A glutamate on a loop of the target, a putative bacterial ABC transporter substrate-binding protein, gathers hydrogen bonds from a short loop of an 84-residue minibinder. Much of the remaining site consists of target loops bearing prolines and aliphatic side chains, which meet the binder's aromatic-rich helix 4.

Target sequence: MGRRSLALILALAAAPAGAAELRVCADPNNMPFSNAKGEGFENKLVERIAADWGRTVKYTWWAQRRGNVRNTLKAGECDLIPGIGSTVEMVAPSRPYYRASYMFVTRADRRLDIADFDDPRLKTLRIGVQMIGDDGANTPPAHALTRRGIIDNVRGYLIYGDYAQPDPQAAIVRAVASGDIDVALVWGPVARWYAKASPVALKLTPTPWLDGPQLPMQFDVSMGVRRDDEQLRGDLNAWLDAHKAEVEAILSRYR

Starting binder sequence: MSKKEKFKKLIEKFKDDLKEEFLKRGYSEEEFNEFIEYLEKSNSKLVEYFIEYLENSDLSEEKIKKDFIDIAFYMLFFYKFYYT

All structures and outcomes here come from computation, and none has been measured. Each variant makes one substitution in the binder and is compared with the parent, the best design so far.

Does S42A make the binder stickier to the target?

Prediction: No, less sticky. In the parent, loop residue S42 hydrogen-bonds to that glutamate, target E89. Alanine has no hydroxyl to offer the carboxylate, which may explain the loss, although the variant cannot be placed reliably on the target.

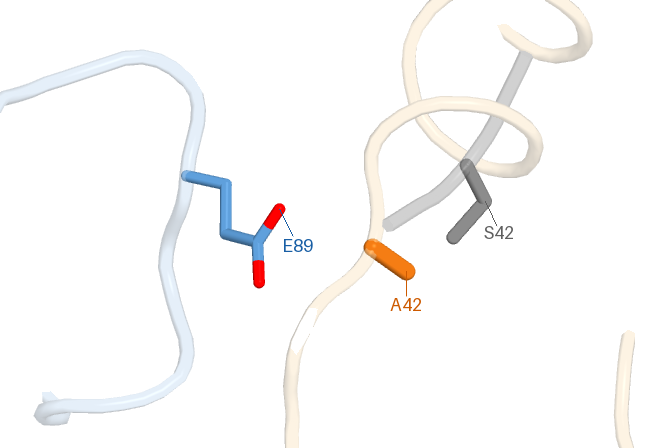
S42A beside target E89, with the old side chain in gray, the new one in orange and the target in blue. Only one of the repeated predictions is pictured each time, with dashes for its possible hydrogen bonds; some don't hold up in repeat predictions, and the text doesn't count them.

Does F77M make a better or a worse binder?

Prediction: A far worse binder. F77, on helix 4, rests against target I132, N138, T139 and P140. The variant's binding mode is uncertain, but a flexible methionine probably cannot cover this patch as a flat ring does.

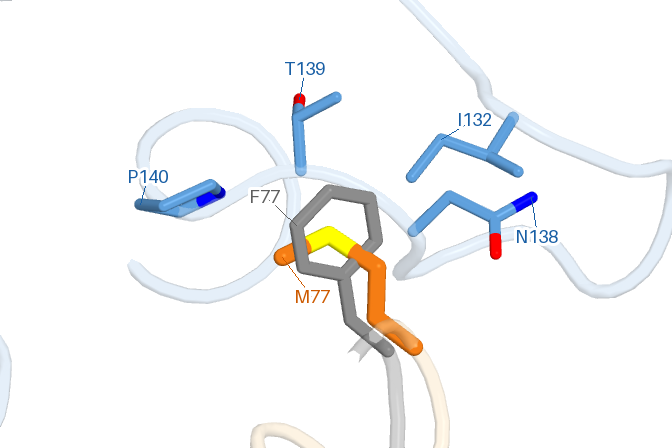
F77M with target I132, N138, T139 and P140.

With Y83I, is binding tightened or loosened?

Prediction: Greatly loosened, by the look of it. Y83, at the end of helix 4, lies against target M90 and hydrogen-bonds to its backbone. No dependable complex emerges for the variant, so isoleucine's shorter reach and lack of a ring are only possible causes.

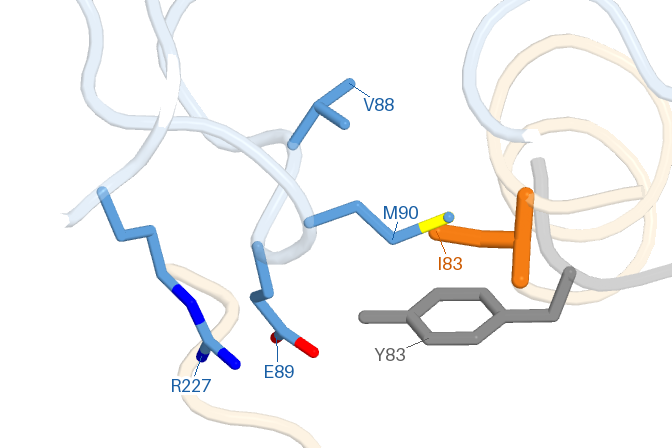
Y83I near target V88, E89 and M90.

Which binds more strongly, F77L or the parent?

Prediction: The parent, by a wide margin. Leucine replaces the ring that covers target I132 and N138 to P140, and the model finds no convincing fit. Together with the methionine result, this suggests that hydrophobicity alone is not enough here.

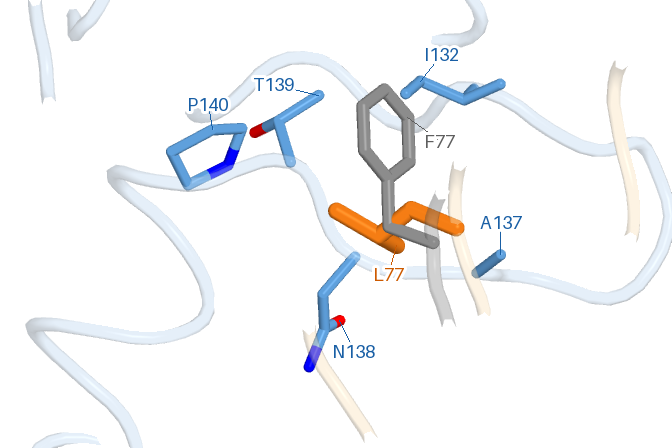
F77L among target I132, A137, N138, T139 and P140.

Is the binder stickier with I71M?

Prediction: No, it is less sticky. I71, on helix 4, makes a nonpolar contact with target L215. Methionine's contacts are uncertain, but its more mobile chain may be costlier to hold in place against the leucine.

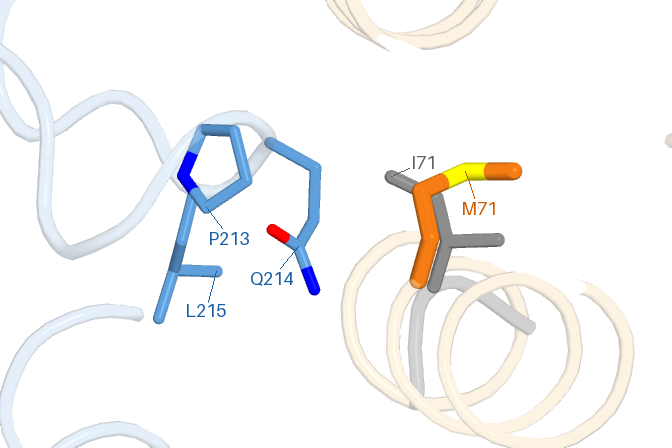
I71M facing target P213, Q214 and L215.

Is the binder better or worse for Y82V?

Prediction: Much worse. Y82, on helix 4, sits against target I84 and V88. The variant has no trustworthy placement, but valine is plausibly too short to reach them, and its branched shape is also poorly suited to a helix.

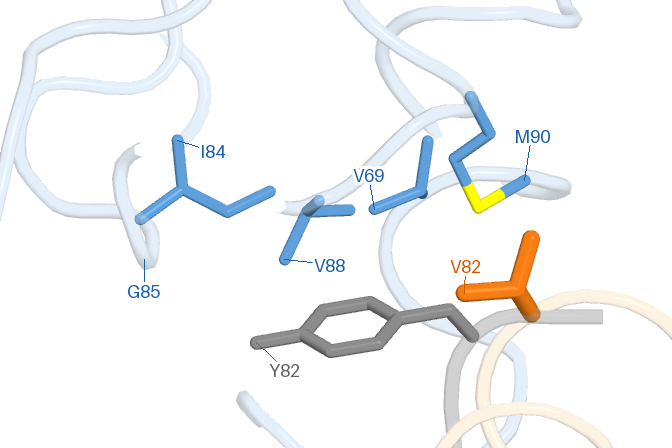
Y82V laid onto the parent's pose, with target V69, I84, V88 and M90.

Does D70E tighten or loosen binding?

Prediction: It appears to loosen it. D70, on helix 4, forms a salt bridge with target R147 and a hydrogen bond with target H143. Glutamate keeps the salt bridge but loses the bond to H143, while binder I71 gains a contact with target Q214. Since the charge is unchanged, the extra length is the likely problem.

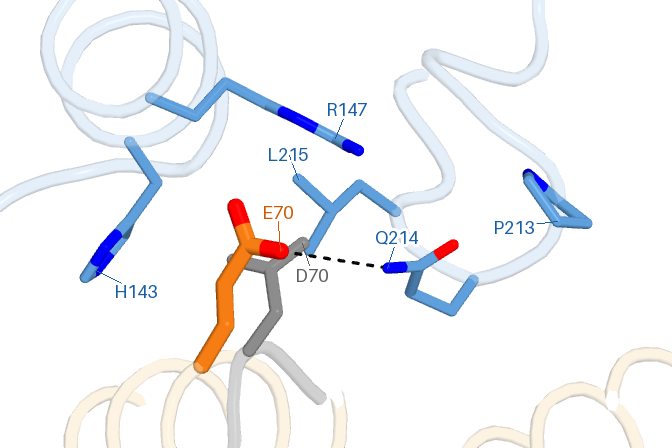
D70E alongside target H143 and R147.

Rank F81Y against the parent: which binds more strongly?

Prediction: The variant appears stronger, and it becomes the parent. F81, on helix 4, touches target Q64, R65, I132 and I159. Tyrosine stays against R65 and I132 and hydrogen-bonds to the backbone of Q64, while binder F77 picks up target I159. The benefit probably comes from keeping a ring while giving the loop backbone a polar partner.

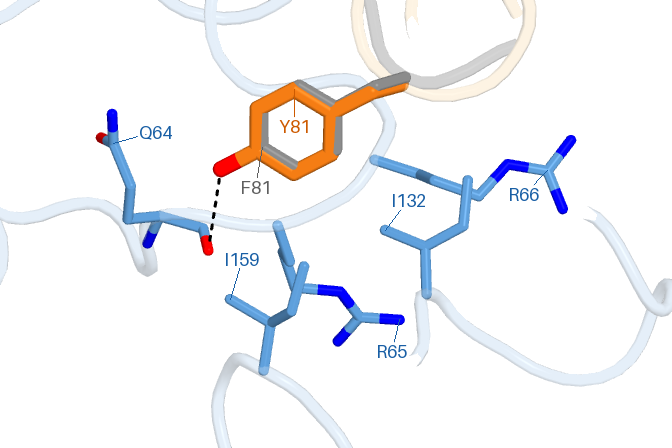
F81Y with target Q64, R65, I132 and I159.

Does Y74D make the binder stickier?

Prediction: No, far less sticky. Y74, on helix 4, nestles among target P140, H143, L215 and P216 and hydrogen-bonds to the backbone of P216. The variant's position is unresolved, but a short, charged aspartate would be expected to forfeit that packing and resist burial.

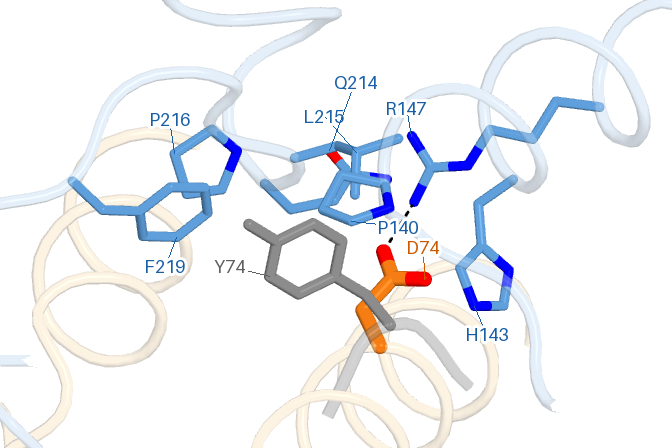
Y74D amid target P140, H143, L215 and P216.

Would you expect a better or a worse binder from D67S?

Prediction: A much worse one. D67, on helix 4, touches target P213, whereas serine makes no lasting contact. Binder Y83 also loses its hydrogen bond to the backbone of target M90. These modest changes do not readily explain so large a drop.

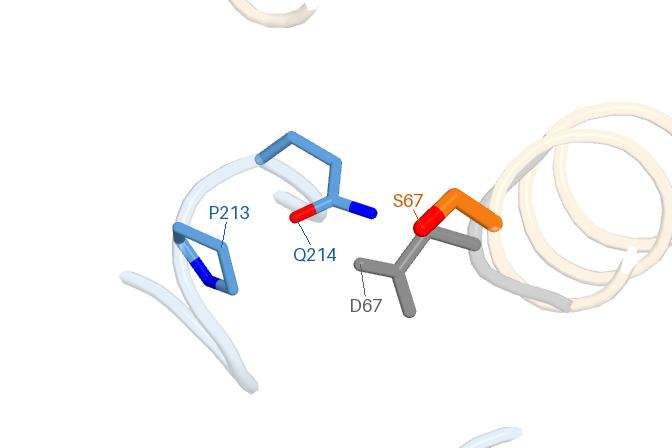
D67S near target P213 and Q214.

With K80Y, is the hold on the target tighter or looser?

Prediction: Looser, it seems. K80, on helix 4, forms a salt bridge with target D135 and touches A137, though it lies near the target's similarly charged R66. Tyrosine instead leans on target R66 and I132. Elsewhere, binder F50 gains a contact with target Q214, and binder Y83 loses its hydrogen bond to target M90. The salt bridge may be worth more than the new packing and the relief from repulsion.

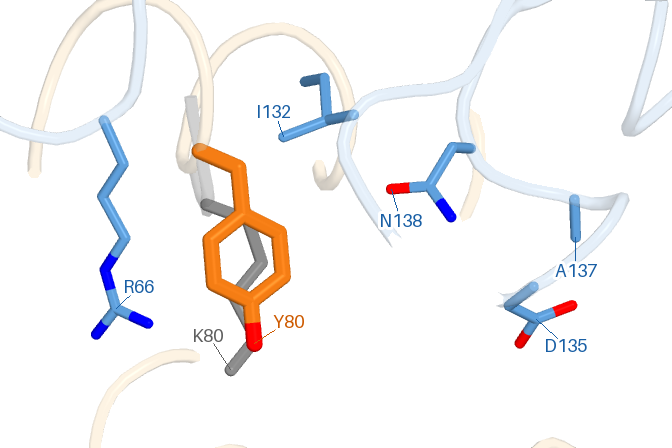
K80Y with target R66, I132, D135 and A137.

Between Y49M and the parent, which is the stronger binder?

Prediction: The variant looks stronger, so Y49M is carried forward with F81Y. Y49, on helix 3, only grazes target Q214, while methionine settles against target W209. Its flexible chain may reach nonpolar surface that the rigid ring misses.

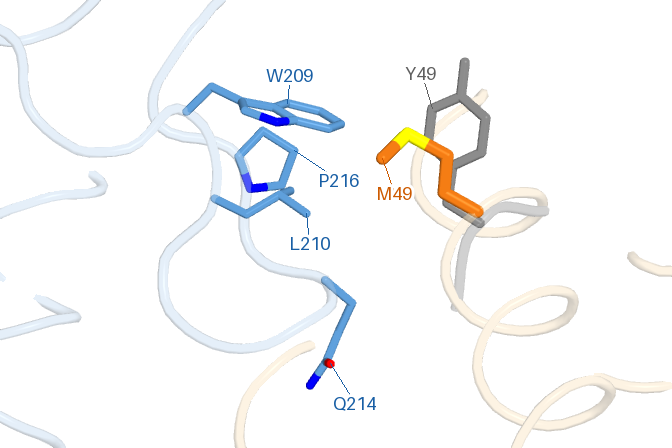
Y49M near target W209, L210, Q214 and P216.

Does the binder stick better with F77E?

Prediction: No, it sticks far less well. Glutamate touches target A137 and N138 and hydrogen-bonds to the N138 backbone, but gives up the ring's contacts with I132, T139 and P140. Binder Y27 also loses its hydrogen bond to target D135, binder F78 leaves target P140, and binder I71 shifts from target L215 to Q214. The new polar bond apparently cannot repay the lost packing.

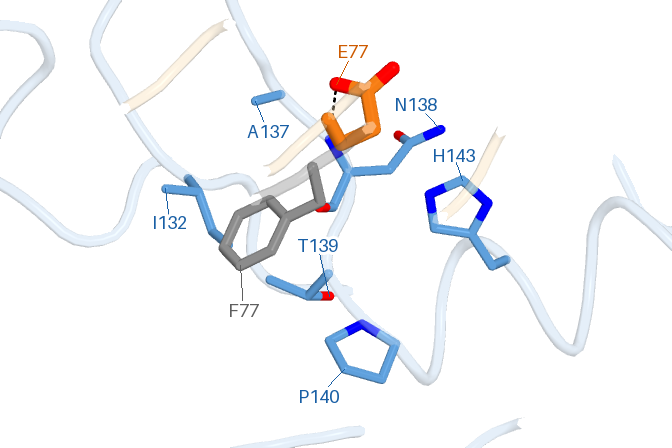
F77E among target I132, A137, N138, T139 and P140.

Does Y82R turn this into a better or a worse binder?

Prediction: A far worse binder. In the current parent, Y82 contacts a hydrophobic cluster of target V69, I84, V88 and M90. Arginine has the length that valine lacks, but it has no aromatic ring and its charge probably suits the cluster poorly. The modelled complex is too uncertain to confirm this.

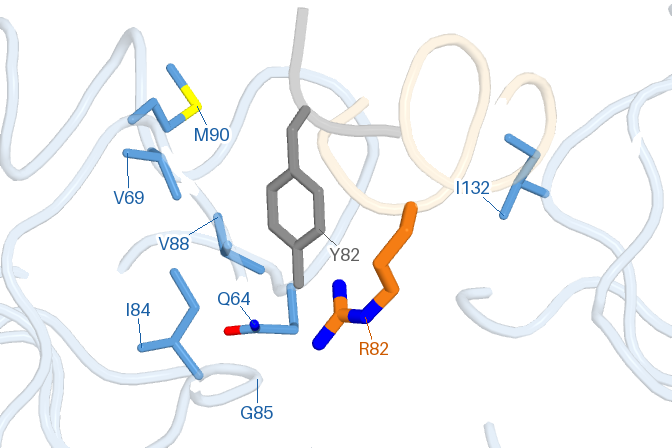
Y82R laid onto the parent's pose, with target V69, I84, V88 and M90.

Is binding tightened or loosened by Y83K?

Prediction: Sharply loosened. In this parent, Y83 still lies against target M90 but lacks the earlier hydrogen bond. Lysine, like isoleucine, yields no reliable complex, which hints that the ring's packing is what both fail to replace.

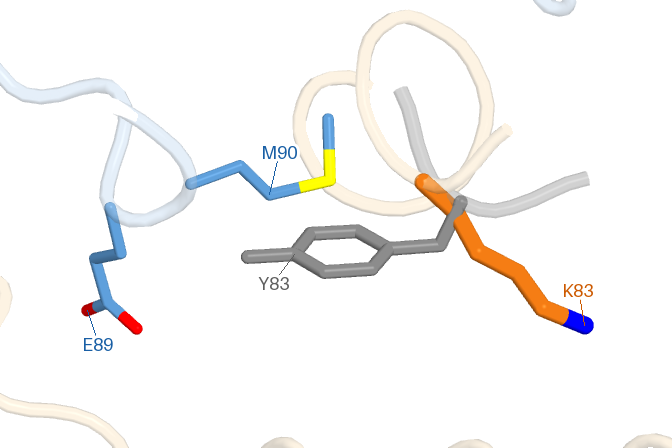
Y83K beside target E89 and M90.

Set I71F against the parent: which binds more strongly?

Prediction: The variant appears stronger, and I71F joins the substitutions carried forward. Both side chains contact target L215, and binder K45 regains its starting contact with target T87. A broad, rigid ring may cover L215 better than isoleucine or methionine, though the contacts alone do not establish that.

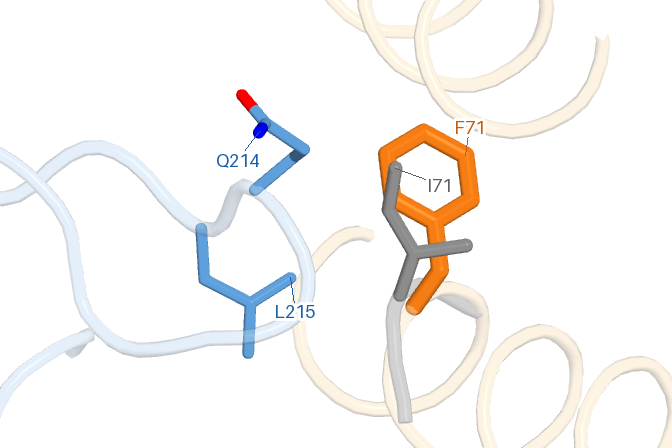
I71F facing target Q214 and L215.

Does F77Y make the binder stickier?

Prediction: No, about equally sticky, and the parent keeps F77. Tyrosine preserves the contacts with target I132, N138, T139 and P140, while binder K45 slips from target T87. The hydroxyl gains no hydrogen bond to the target. Set beside methionine, leucine and glutamate, this result points to the aromatic ring as the feature that matters.

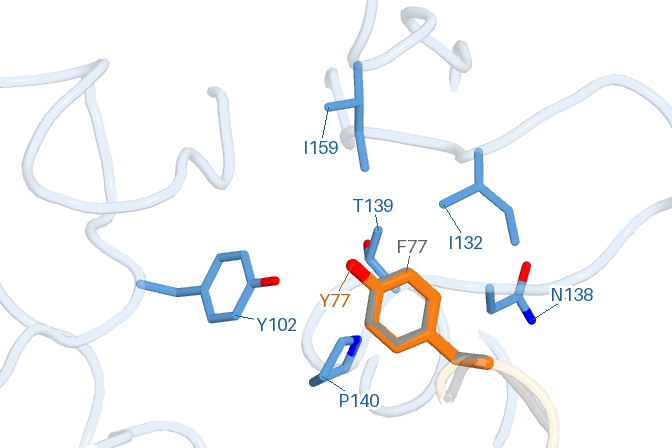
F77Y with target I132, N138, T139 and P140.

The best design overall combines Y49M, I71F and F81Y. It is predicted to bind far better than the starting binder, and its interface is modelled with confidence.

Final binder sequence: MSKKEKFKKLIEKFKDDLKEEFLKRGYSEEEFNEFIEYLEKSNSKLVEMFIEYLENSDLSEEKIKKDFIDFAFYMLFFYKYYYT

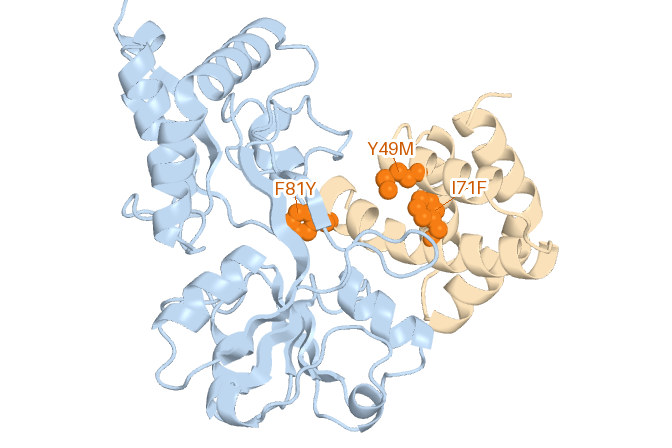
The whole final complex, with the target in pale blue, the binder in pale orange and the side chains that differ from the start as orange spheres.

For this target, the predictions favor an aromatic face on binder helix 4. Keep Y74 against target P140, L215 and P216, phenylalanine or tyrosine at binder position 77 over target I132 and N138 to P140, Y82 in the cluster around target I84 and V88, and Y83 on target M90. Phenylalanine is preferred at binder position 71, opposite target L215, and tyrosine at 81, where it can hydrogen-bond to target Q64. On helix 3, methionine is favored over tyrosine at position 49, although its target partner varies, from W209 when introduced to P216 in the final model.

Around this core, the predictions favor keeping binder S42 for target E89, D70 for target H143 and R147, and K80 for target D135, along with binder D67, whose role is less clear. They weigh most consistently against replacing the rings at binder positions 74, 77, 82 and 83, where every aliphatic or charged substitute tried brings a large computed loss in binding.